# Shaping a minibinder for a DUF5679 protein

The target is a DUF5679 domain-containing protein from an unclassified Planctomycetota bacterium, and the sequence used may be just one domain of it.

Target sequence: MATIPFPQFTPSARNRWEKVPDWAREKILETVWCGNCLAGTPMQLRVGRMENKCLILEGTCETCGNDVVRLIEPEE

The site takes in a helical stretch of the target around Trp23 and Ile28, strands bearing Trp33, Leu38 and Arg70 to Ile72, and an acidic tail. A 90-residue minibinder meets it with its first helix and the strands of its sheet.

Starting binder: SSRARLTFRRMVEFFRDMARDAGSKKALAQVDEMEREGRRVVDEMLAAAGGNDEAVPMQPVVRVLLKKGSLIDTIRIMHDGRVESFSIQQ

Predicted complex (target, then binder):
Amino acid sequence: MATIPFPQFTPSARNRWEKVPDWAREKILETVWCGNCLAGTPMQLRVGRMENKCLILEGTCETCGNDVVRLIEPEE
Amino acid sequence: SSRARLTFRRMVEFFRDMARDAGSKKALAQVDEMEREGRRVVDEMLAAAGGNDEAVPMQPVVRVLLKKGSLIDTIRIMHDGRVESFSIQQ
């Protein structure tokens, strides 16, 4: 079966990401800024990590394959 | 010409498209404000960097307000360890 590779999350990033509701996860991954396309594109998620209390999602642009990143700030 | 200004303009278009798709006049007004203030900040940071547009990184940021079920998208402009943020709420 051709499948998407498992995203590699640190434990703290997985815990944070799992608190995001499914509908929000979908929107977050569908509209990621791609600096090569200069447009919003879907992301192929590869990595989740924490940086400065922010959740960092790293992956590739599904349109052009360029590296993309999405930063999710802490809740209030 | 400036890559930072082009990148900022394209990010504003991205946010405007999202606000337009949501059908939200409030979000469209927020994008207009973001465009005005963000352009000023980009210009100021470019001037401080001597026109070096590689020194003005920009990235979209999401803040999730789980209690209300909202997403807030921002453009974060960084210079010299300082961050200016401009937000649109969907």
């Amino acid at each position: 079966m051709a499948t998407i590779p498992f995203p590699q999350f640190t434990p703290s990033a997985r815990n944070r990401w799992e608190k995001v509701p499914d509908w929000a996860r979908e929107k977050i991954l569908e509209t990621v800024w791609c600096g090569n396309c200069l447009a919003g594109t879907p992301m192929q998620l590869r990595v989740g990590r924490m940086e400065n209390k922010c959740l960092i999602l790293e992956g590739t642009c599904e349109t052009c394959g360029n590296d993309v990143v999405r930063l999710i700030e802490p809740e209030e | 010409s400036s890559r930072a200004r082009l990148t900022f303009r394209r990010m504003v278009e991205f946010f405007r498209d999202m606000a337009r798709d949501a059908g939200s006049k409030k979000a469209l007004a927020q994008v207009d404000e973001m465009e005005r203030e963000g352009r000023r900040v980009v210009d100021e940071m470019l001037a401080a960097a001597g026109g070096n547009d590689e020194a003005v990184p920009m990235q979209p940021v999401v803040r999730v307000l789980l209690k209300k079920g909202s997403l807030i998208d921002t453009i974060r402009i960084m210079h010299d360890g300082r961050v200016e943020s401009f937000s649109i709420q969907q």

All structures and effects on binding here come from computation, with nothing measured in an experiment. Each design mutates the template, the best binder so far, and is compared with it.

## The binder's sheet

What does Q89E do, given that Gln89, in the binder's third strand, has no lasting contact with the target?

Result: The mutation is computed to be highly favorable, and this design becomes the template. Glu89 makes no lasting contact either. Elsewhere, binder Arg10 gains a hydrogen bond to the backbone of target Leu38, while binder Val62 loses one to target Leu71. No direct contact explains the gain.

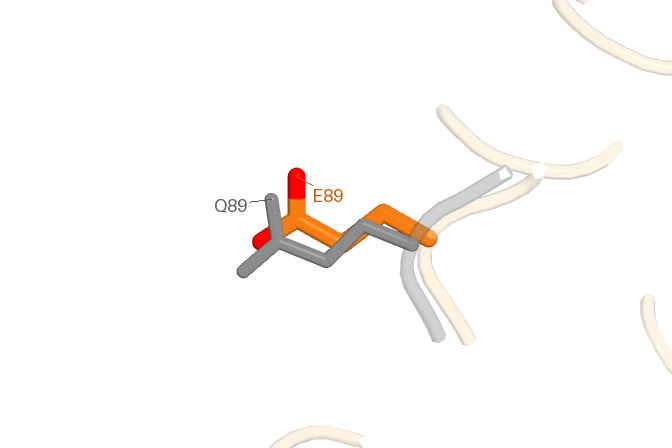
Q89E, with no target residue near enough to draw; close-ups show old side chains in gray, new ones in orange and target residues in blue. The close-ups each come from a single predicted structure, whose polar contacts are dashed; some don't hold up in repeat predictions, and the text doesn't count them.

Binder Ser70, in the second strand, only grazes target Trp23. How does S70L fare?

Result: The modelled interface deteriorates sharply, and no reliable binding arrangement emerges. Leucine could suit an aromatic neighbor, but perhaps this spot lacks room for it.

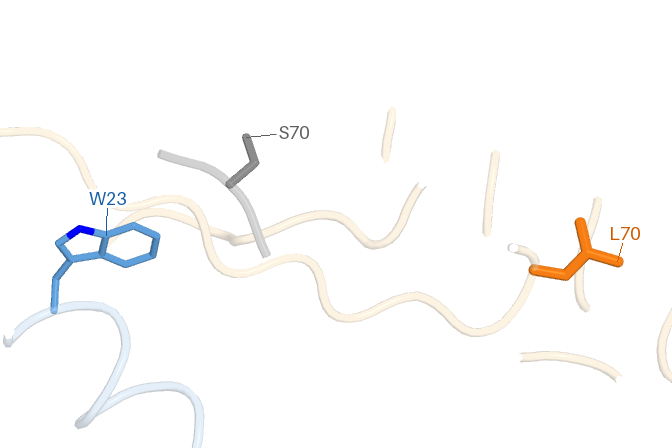
S70L laid onto the template's pose, beside target Trp23.

Binder Val64, in the first strand, rests against target Ile28 and Ile72 and forms backbone hydrogen bonds with target Leu71 and Glu73. What follows from V64L?

Result: The change is computed to be very unfavorable, leaving the binder's placement uncertain. Valine branches close to the backbone, which suits a strand; leucine branches farther out and may fit poorly here.

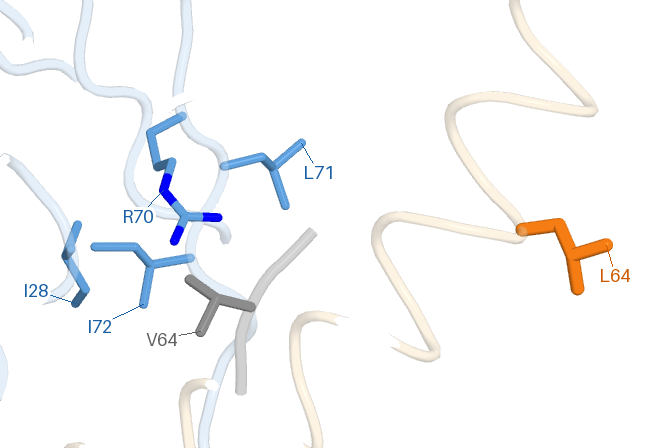
V64L laid onto the template's pose, with target Ile28, Arg70, Leu71 and Ile72.

## The binder's first helix

Binder Leu6 and Arg10 both lean on target Leu38, and Arg10 also hydrogen-bonds to its backbone. What comes of L6V+R10L?

Result: The modelled interface deteriorates greatly, with no dependable pose. Valine has less reach, and a leucine side chain cannot donate a hydrogen bond, so either mutation could be responsible.

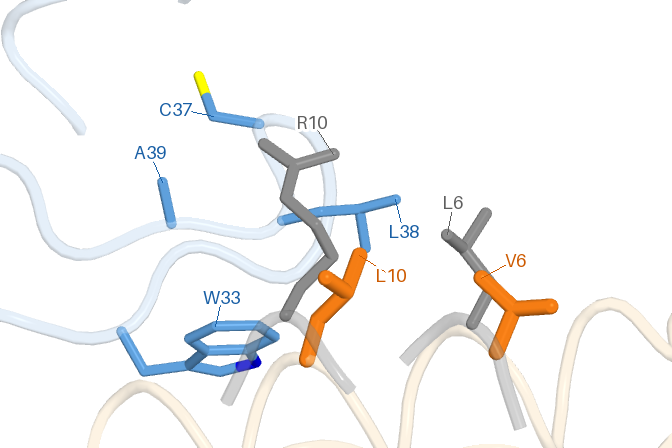
L6V+R10L, near target Trp33, Cys37, Leu38 and Ala39.

Binder Phe14 lies across target Thr31, Trp33 and Gly40. What is the effect of F14N?

Result: This is computed to be strongly unfavorable. Asn14 merely brushes target Gly40, and new contacts from the binder's first strand do not compensate. A small polar side chain probably leaves the tryptophan patch poorly covered.

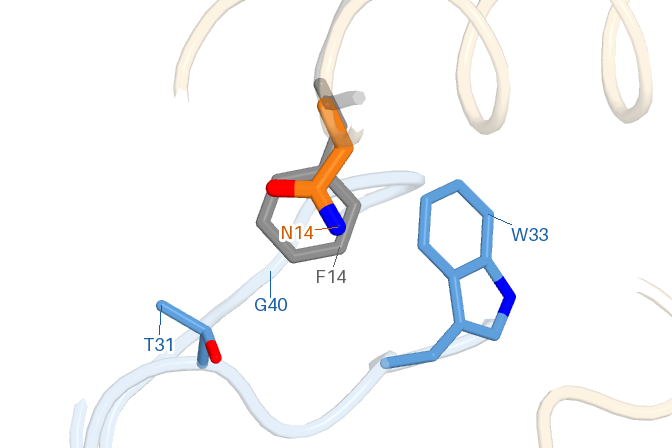
F14N, facing target Thr31, Trp33 and Gly40.

What about F14L+D73H, which alters the same phenylalanine along with binder Asp73, the second-strand residue that forms a salt bridge with target Arg70?

Result: The modelled interface deteriorates markedly. Leu14 keeps target Trp33 and Gly40 but loses Thr31, while His73 hardly reaches target Arg70. Losing the charge pair is a plausible cause, although the mutations are not tested separately.

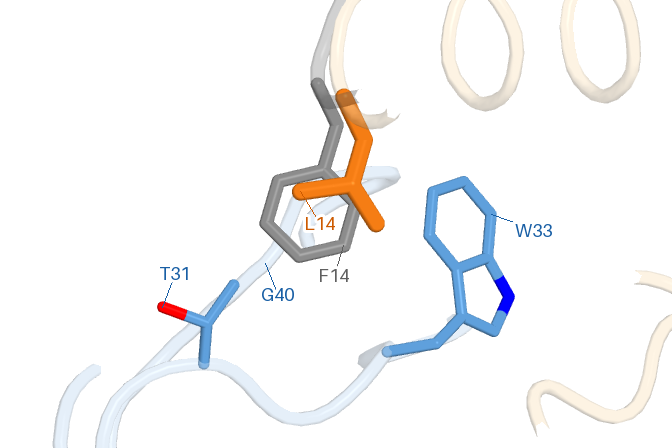
F14L from this design, with target Thr31, Trp33 and Gly40.

And if those two binder residues instead undergo F14M+D73P?

Result: The pair is computed to be unfavorable. Met14 retains the phenylalanine's partners, whereas Pro73 has no persistent target contact. Suspicion again falls on the missing salt bridge, and proline may also disturb the strand.

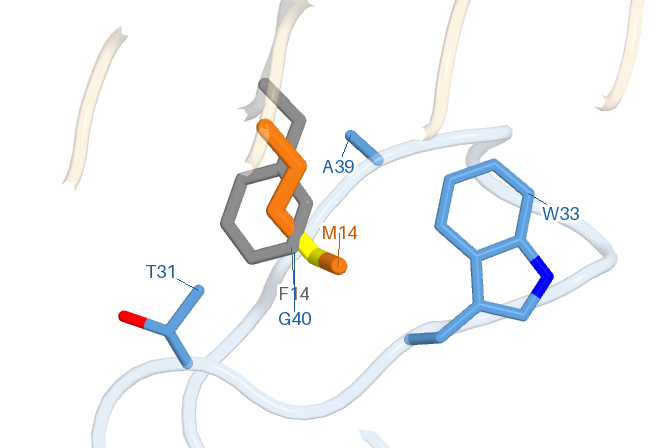
F14M from this design, with target Thr31, Trp33, Ala39 and Gly40.

## Around binder position 64

Binder Val64 sits against target Ile28 and Ile72, and binder Leu71, in the second strand, against target Trp23, Lys27 and Ile28. How does V64I+L71K turn out?

Result: The modelled interface deteriorates severely, and no convincing pose is found. Lys71 would bring a positive charge to a largely nonpolar patch beside target Lys27, making it the likelier culprit.

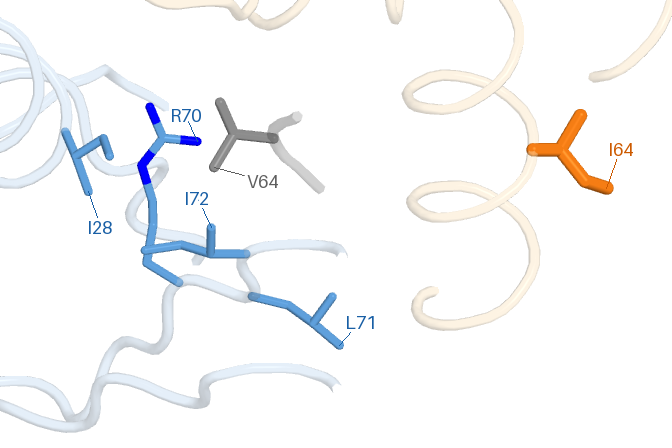
V64I laid onto the template's pose, with target Ile28, Arg70, Leu71 and Ile72.

What happens with L6F+V64I, which couples the same valine mutation to a change at binder Leu6, the neighbor of target Leu38?

Result: The modelled interface improves, giving a new template. The binder shifts: Phe6 still meets target Leu38, and Ile64 reaches target Val20 as well as Ile28 and Ile72, though without the valine's backbone hydrogen bonds. Larger nonpolar side chains may fill the interface better, but neither can be credited alone. Isoleucine is tolerated here, which strengthens the case against Lys71.

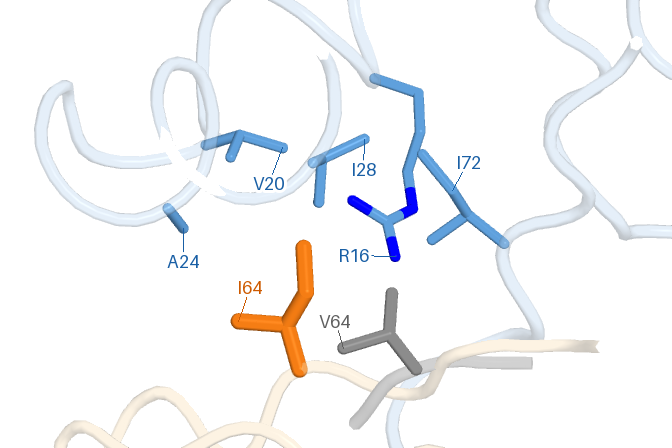
V64I with the old binder laid onto the new pose, among target Arg16, Val20, Ala24, Ile28 and Ile72.

Binder Met18, in the first helix, touches target Thr31. Binder Leu66, in a loop, contacts target Pro21 and Glu75, with a backbone hydrogen bond to the latter. What does M18Y+L66M do?

Result: It is computed to be highly unfavorable. The pose moves, Tyr18 only skims target Arg70, and Met66 holds no regular contact. Binder Ile64 also leaves target Ile72, suggesting that the disturbance spreads beyond the mutated sites.

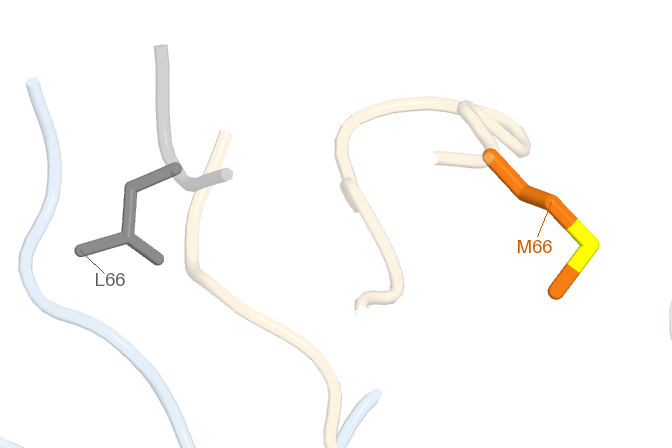
L66M with the old binder laid onto the new pose; no target residue is near enough to draw.

Binder Ile64 nestles among target Val20, Ile28 and Ile72, while binder Leu71 now touches target Trp23 and Lys27. How does I64R+L71D fare?

Result: The modelled interface deteriorates drastically, and the binder cannot be placed with confidence. Aspartate might in principle pair with target Lys27, but burying charges against these mostly nonpolar surfaces is probably too costly.

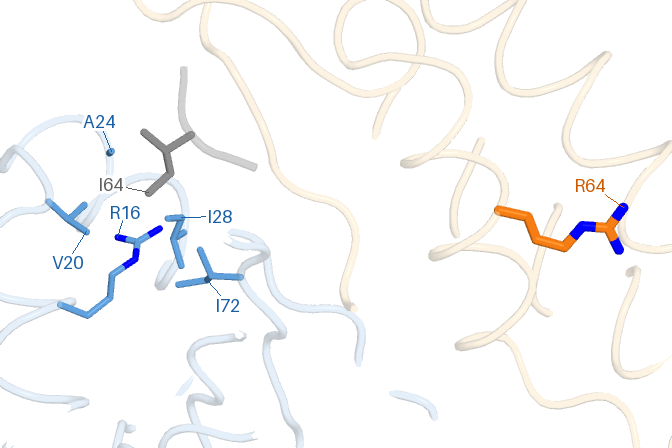
I64R laid onto the template's pose, with target Arg16, Val20, Ala24, Ile28 and Ile72.

## Where helix, strands and loop meet the target

Binder Met11, in the first helix, rests on target Trp33, and binder Val61, in the first strand, on target Leu71 and Glu73. What follows from M11L+V61L?

Result: Conservative as they look, the mutations are together computed to be very unfavorable, with no trustworthy pose. Methionine's flexibility or valine's preference for strands may matter; this design cannot tell which.

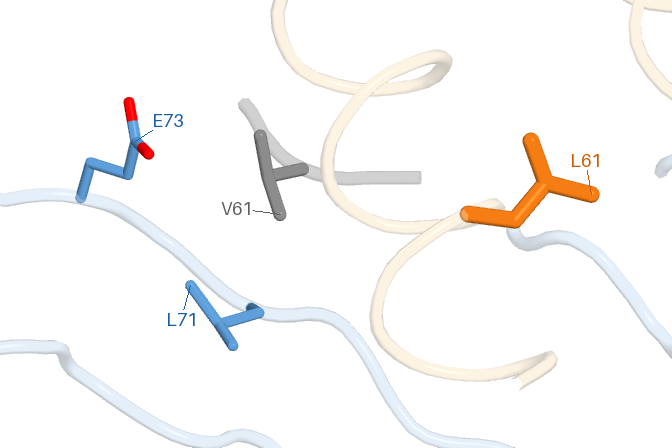
V61L laid onto the template's pose, beside target Leu71 and Glu73.

In the binder, Arg10 contacts target Trp33 and Leu38, Gln59 grazes target Leu71, Val61 touches target Leu71 and Glu73, and Asp73 pairs with target Arg70. What comes of R10L+Q59K+V61Y+D73W?

Result: The modelled interface deteriorates greatly, and the complex is left uncertain. The arginine's hydrogen bond and the aspartate's salt bridge are both forfeited while bulky rings enter the sheet, so blame cannot be assigned.

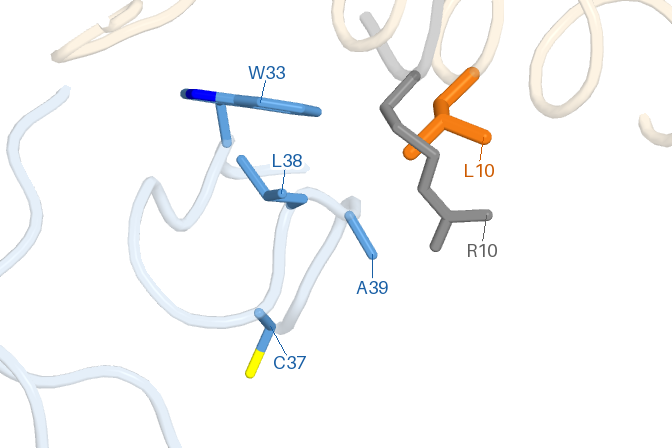
R10L laid onto the template's pose, with target Trp33, Cys37, Leu38 and Ala39.

Binder Phe14 covers target Thr31, Trp33 and Gly40, and binder Ile64 meets target Val20, Ile28 and Ile72. Next along the binder, Leu65 just brushes target Glu75, and Lys68, in the loop, has no stable contact. What does F14L+I64V+L65N+K68E do?

Result: The combination is computed to be favorable and becomes the template. Leu14 keeps target Trp33 and Gly40, Val64 keeps only target Val20, and neither Asn65 nor Glu68 engages the target consistently. Binder Leu71 regains target Ile28, but the contacts do not really explain the gain. Leucine's acceptance at position 14 hints that D73H was the earlier liability, though the template has since changed.

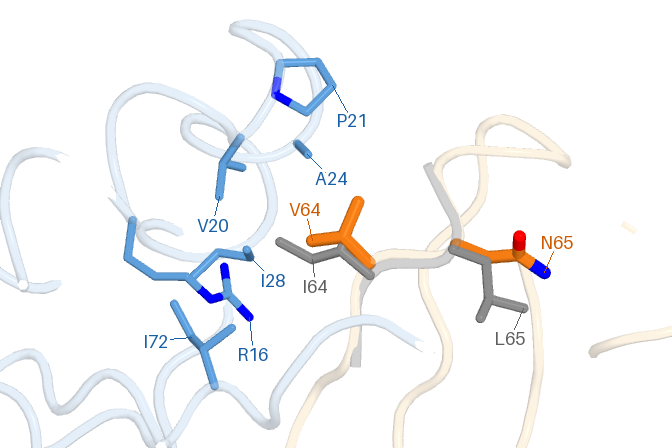
I64V+L65N from this design, with target Arg16, Val20, Pro21, Ala24, Ile28 and Ile72.

Binder Leu66 lies against target Pro21 and Glu75. What is the effect of L66P?

Result: The modelled interface is essentially unchanged, and the template stays. Pro66 keeps target Glu75 but loses Pro21. A loop may accommodate proline readily, and the lost contact seems to matter little.

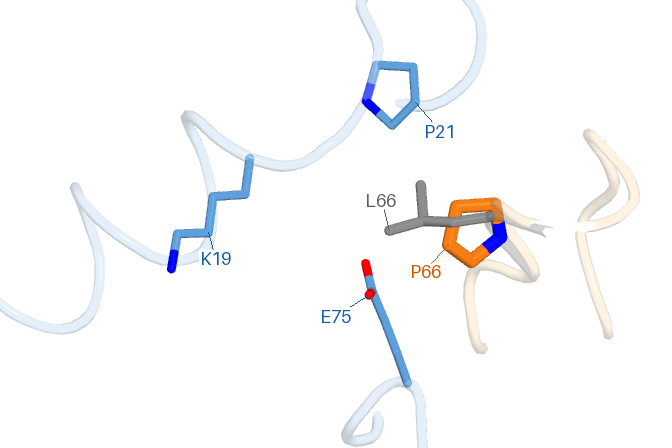
L66P, near target Lys19, Pro21 and Glu75.

Binder Leu14 touches target Trp33 and Gly40, and binder Leu71 touches target Trp23 and Ile28. How does L14W+L71N turn out?

Result: It is computed to be strongly unfavorable, and no credible pose appears. Tryptophan may be too large for its site, and asparagine gives up nonpolar packing; either could suffice.

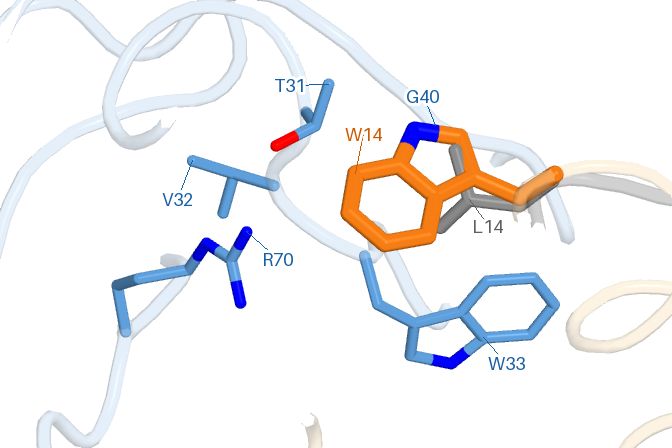
L14W laid onto the template's pose, with target Thr31, Val32, Trp33, Gly40 and Arg70.

## What the target wants

The best design overall differs from the start by L6F+F14L+L65N+K68E+Q89E. Its modelled interface is confidently placed and greatly improved.

Final binder: SSRARFTFRRMVELFRDMARDAGSKKALAQVDEMEREGRRVVDEMLAAAGGNDEAVPMQPVVRVNLKEGSLIDTIRIMHDGRVESFSIEQ

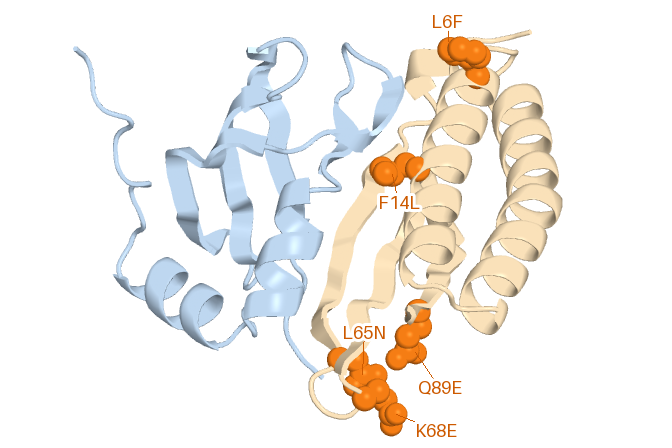
The whole final complex, with the target pale blue, the binder pale orange and side chains that differ from the start as orange spheres.

The predictions favor nonpolar cover from the binder's first helix: Phe6 on target Leu38, Met11 and leucine or phenylalanine at 14 on target Trp33, and Met18 on target Thr31. Binder Arg10 adds a hydrogen bond to the backbone of target Leu38.

In the sheet, they favor valine at binder positions 61 and 62, the latter pairing its backbone with target Leu71 and Glu73. Binder position 64 suits valine or isoleucine, and 71 suits leucine against target Trp23 and Ile28. Binder Asp73 is worth keeping opposite target Arg70, and further salt bridges join binder Asp21 to target Lys27 and binder Arg76 to target Glu73. Glutamate is favored at binder position 89, for no evident reason.

The predictions argue against asparagine at binder position 14 and leucine at 64 or 70. With less certainty, since these changes come only in combinations, they also discourage polar or charged residues at binder position 71 and the loss of binder Arg10 or Asp73.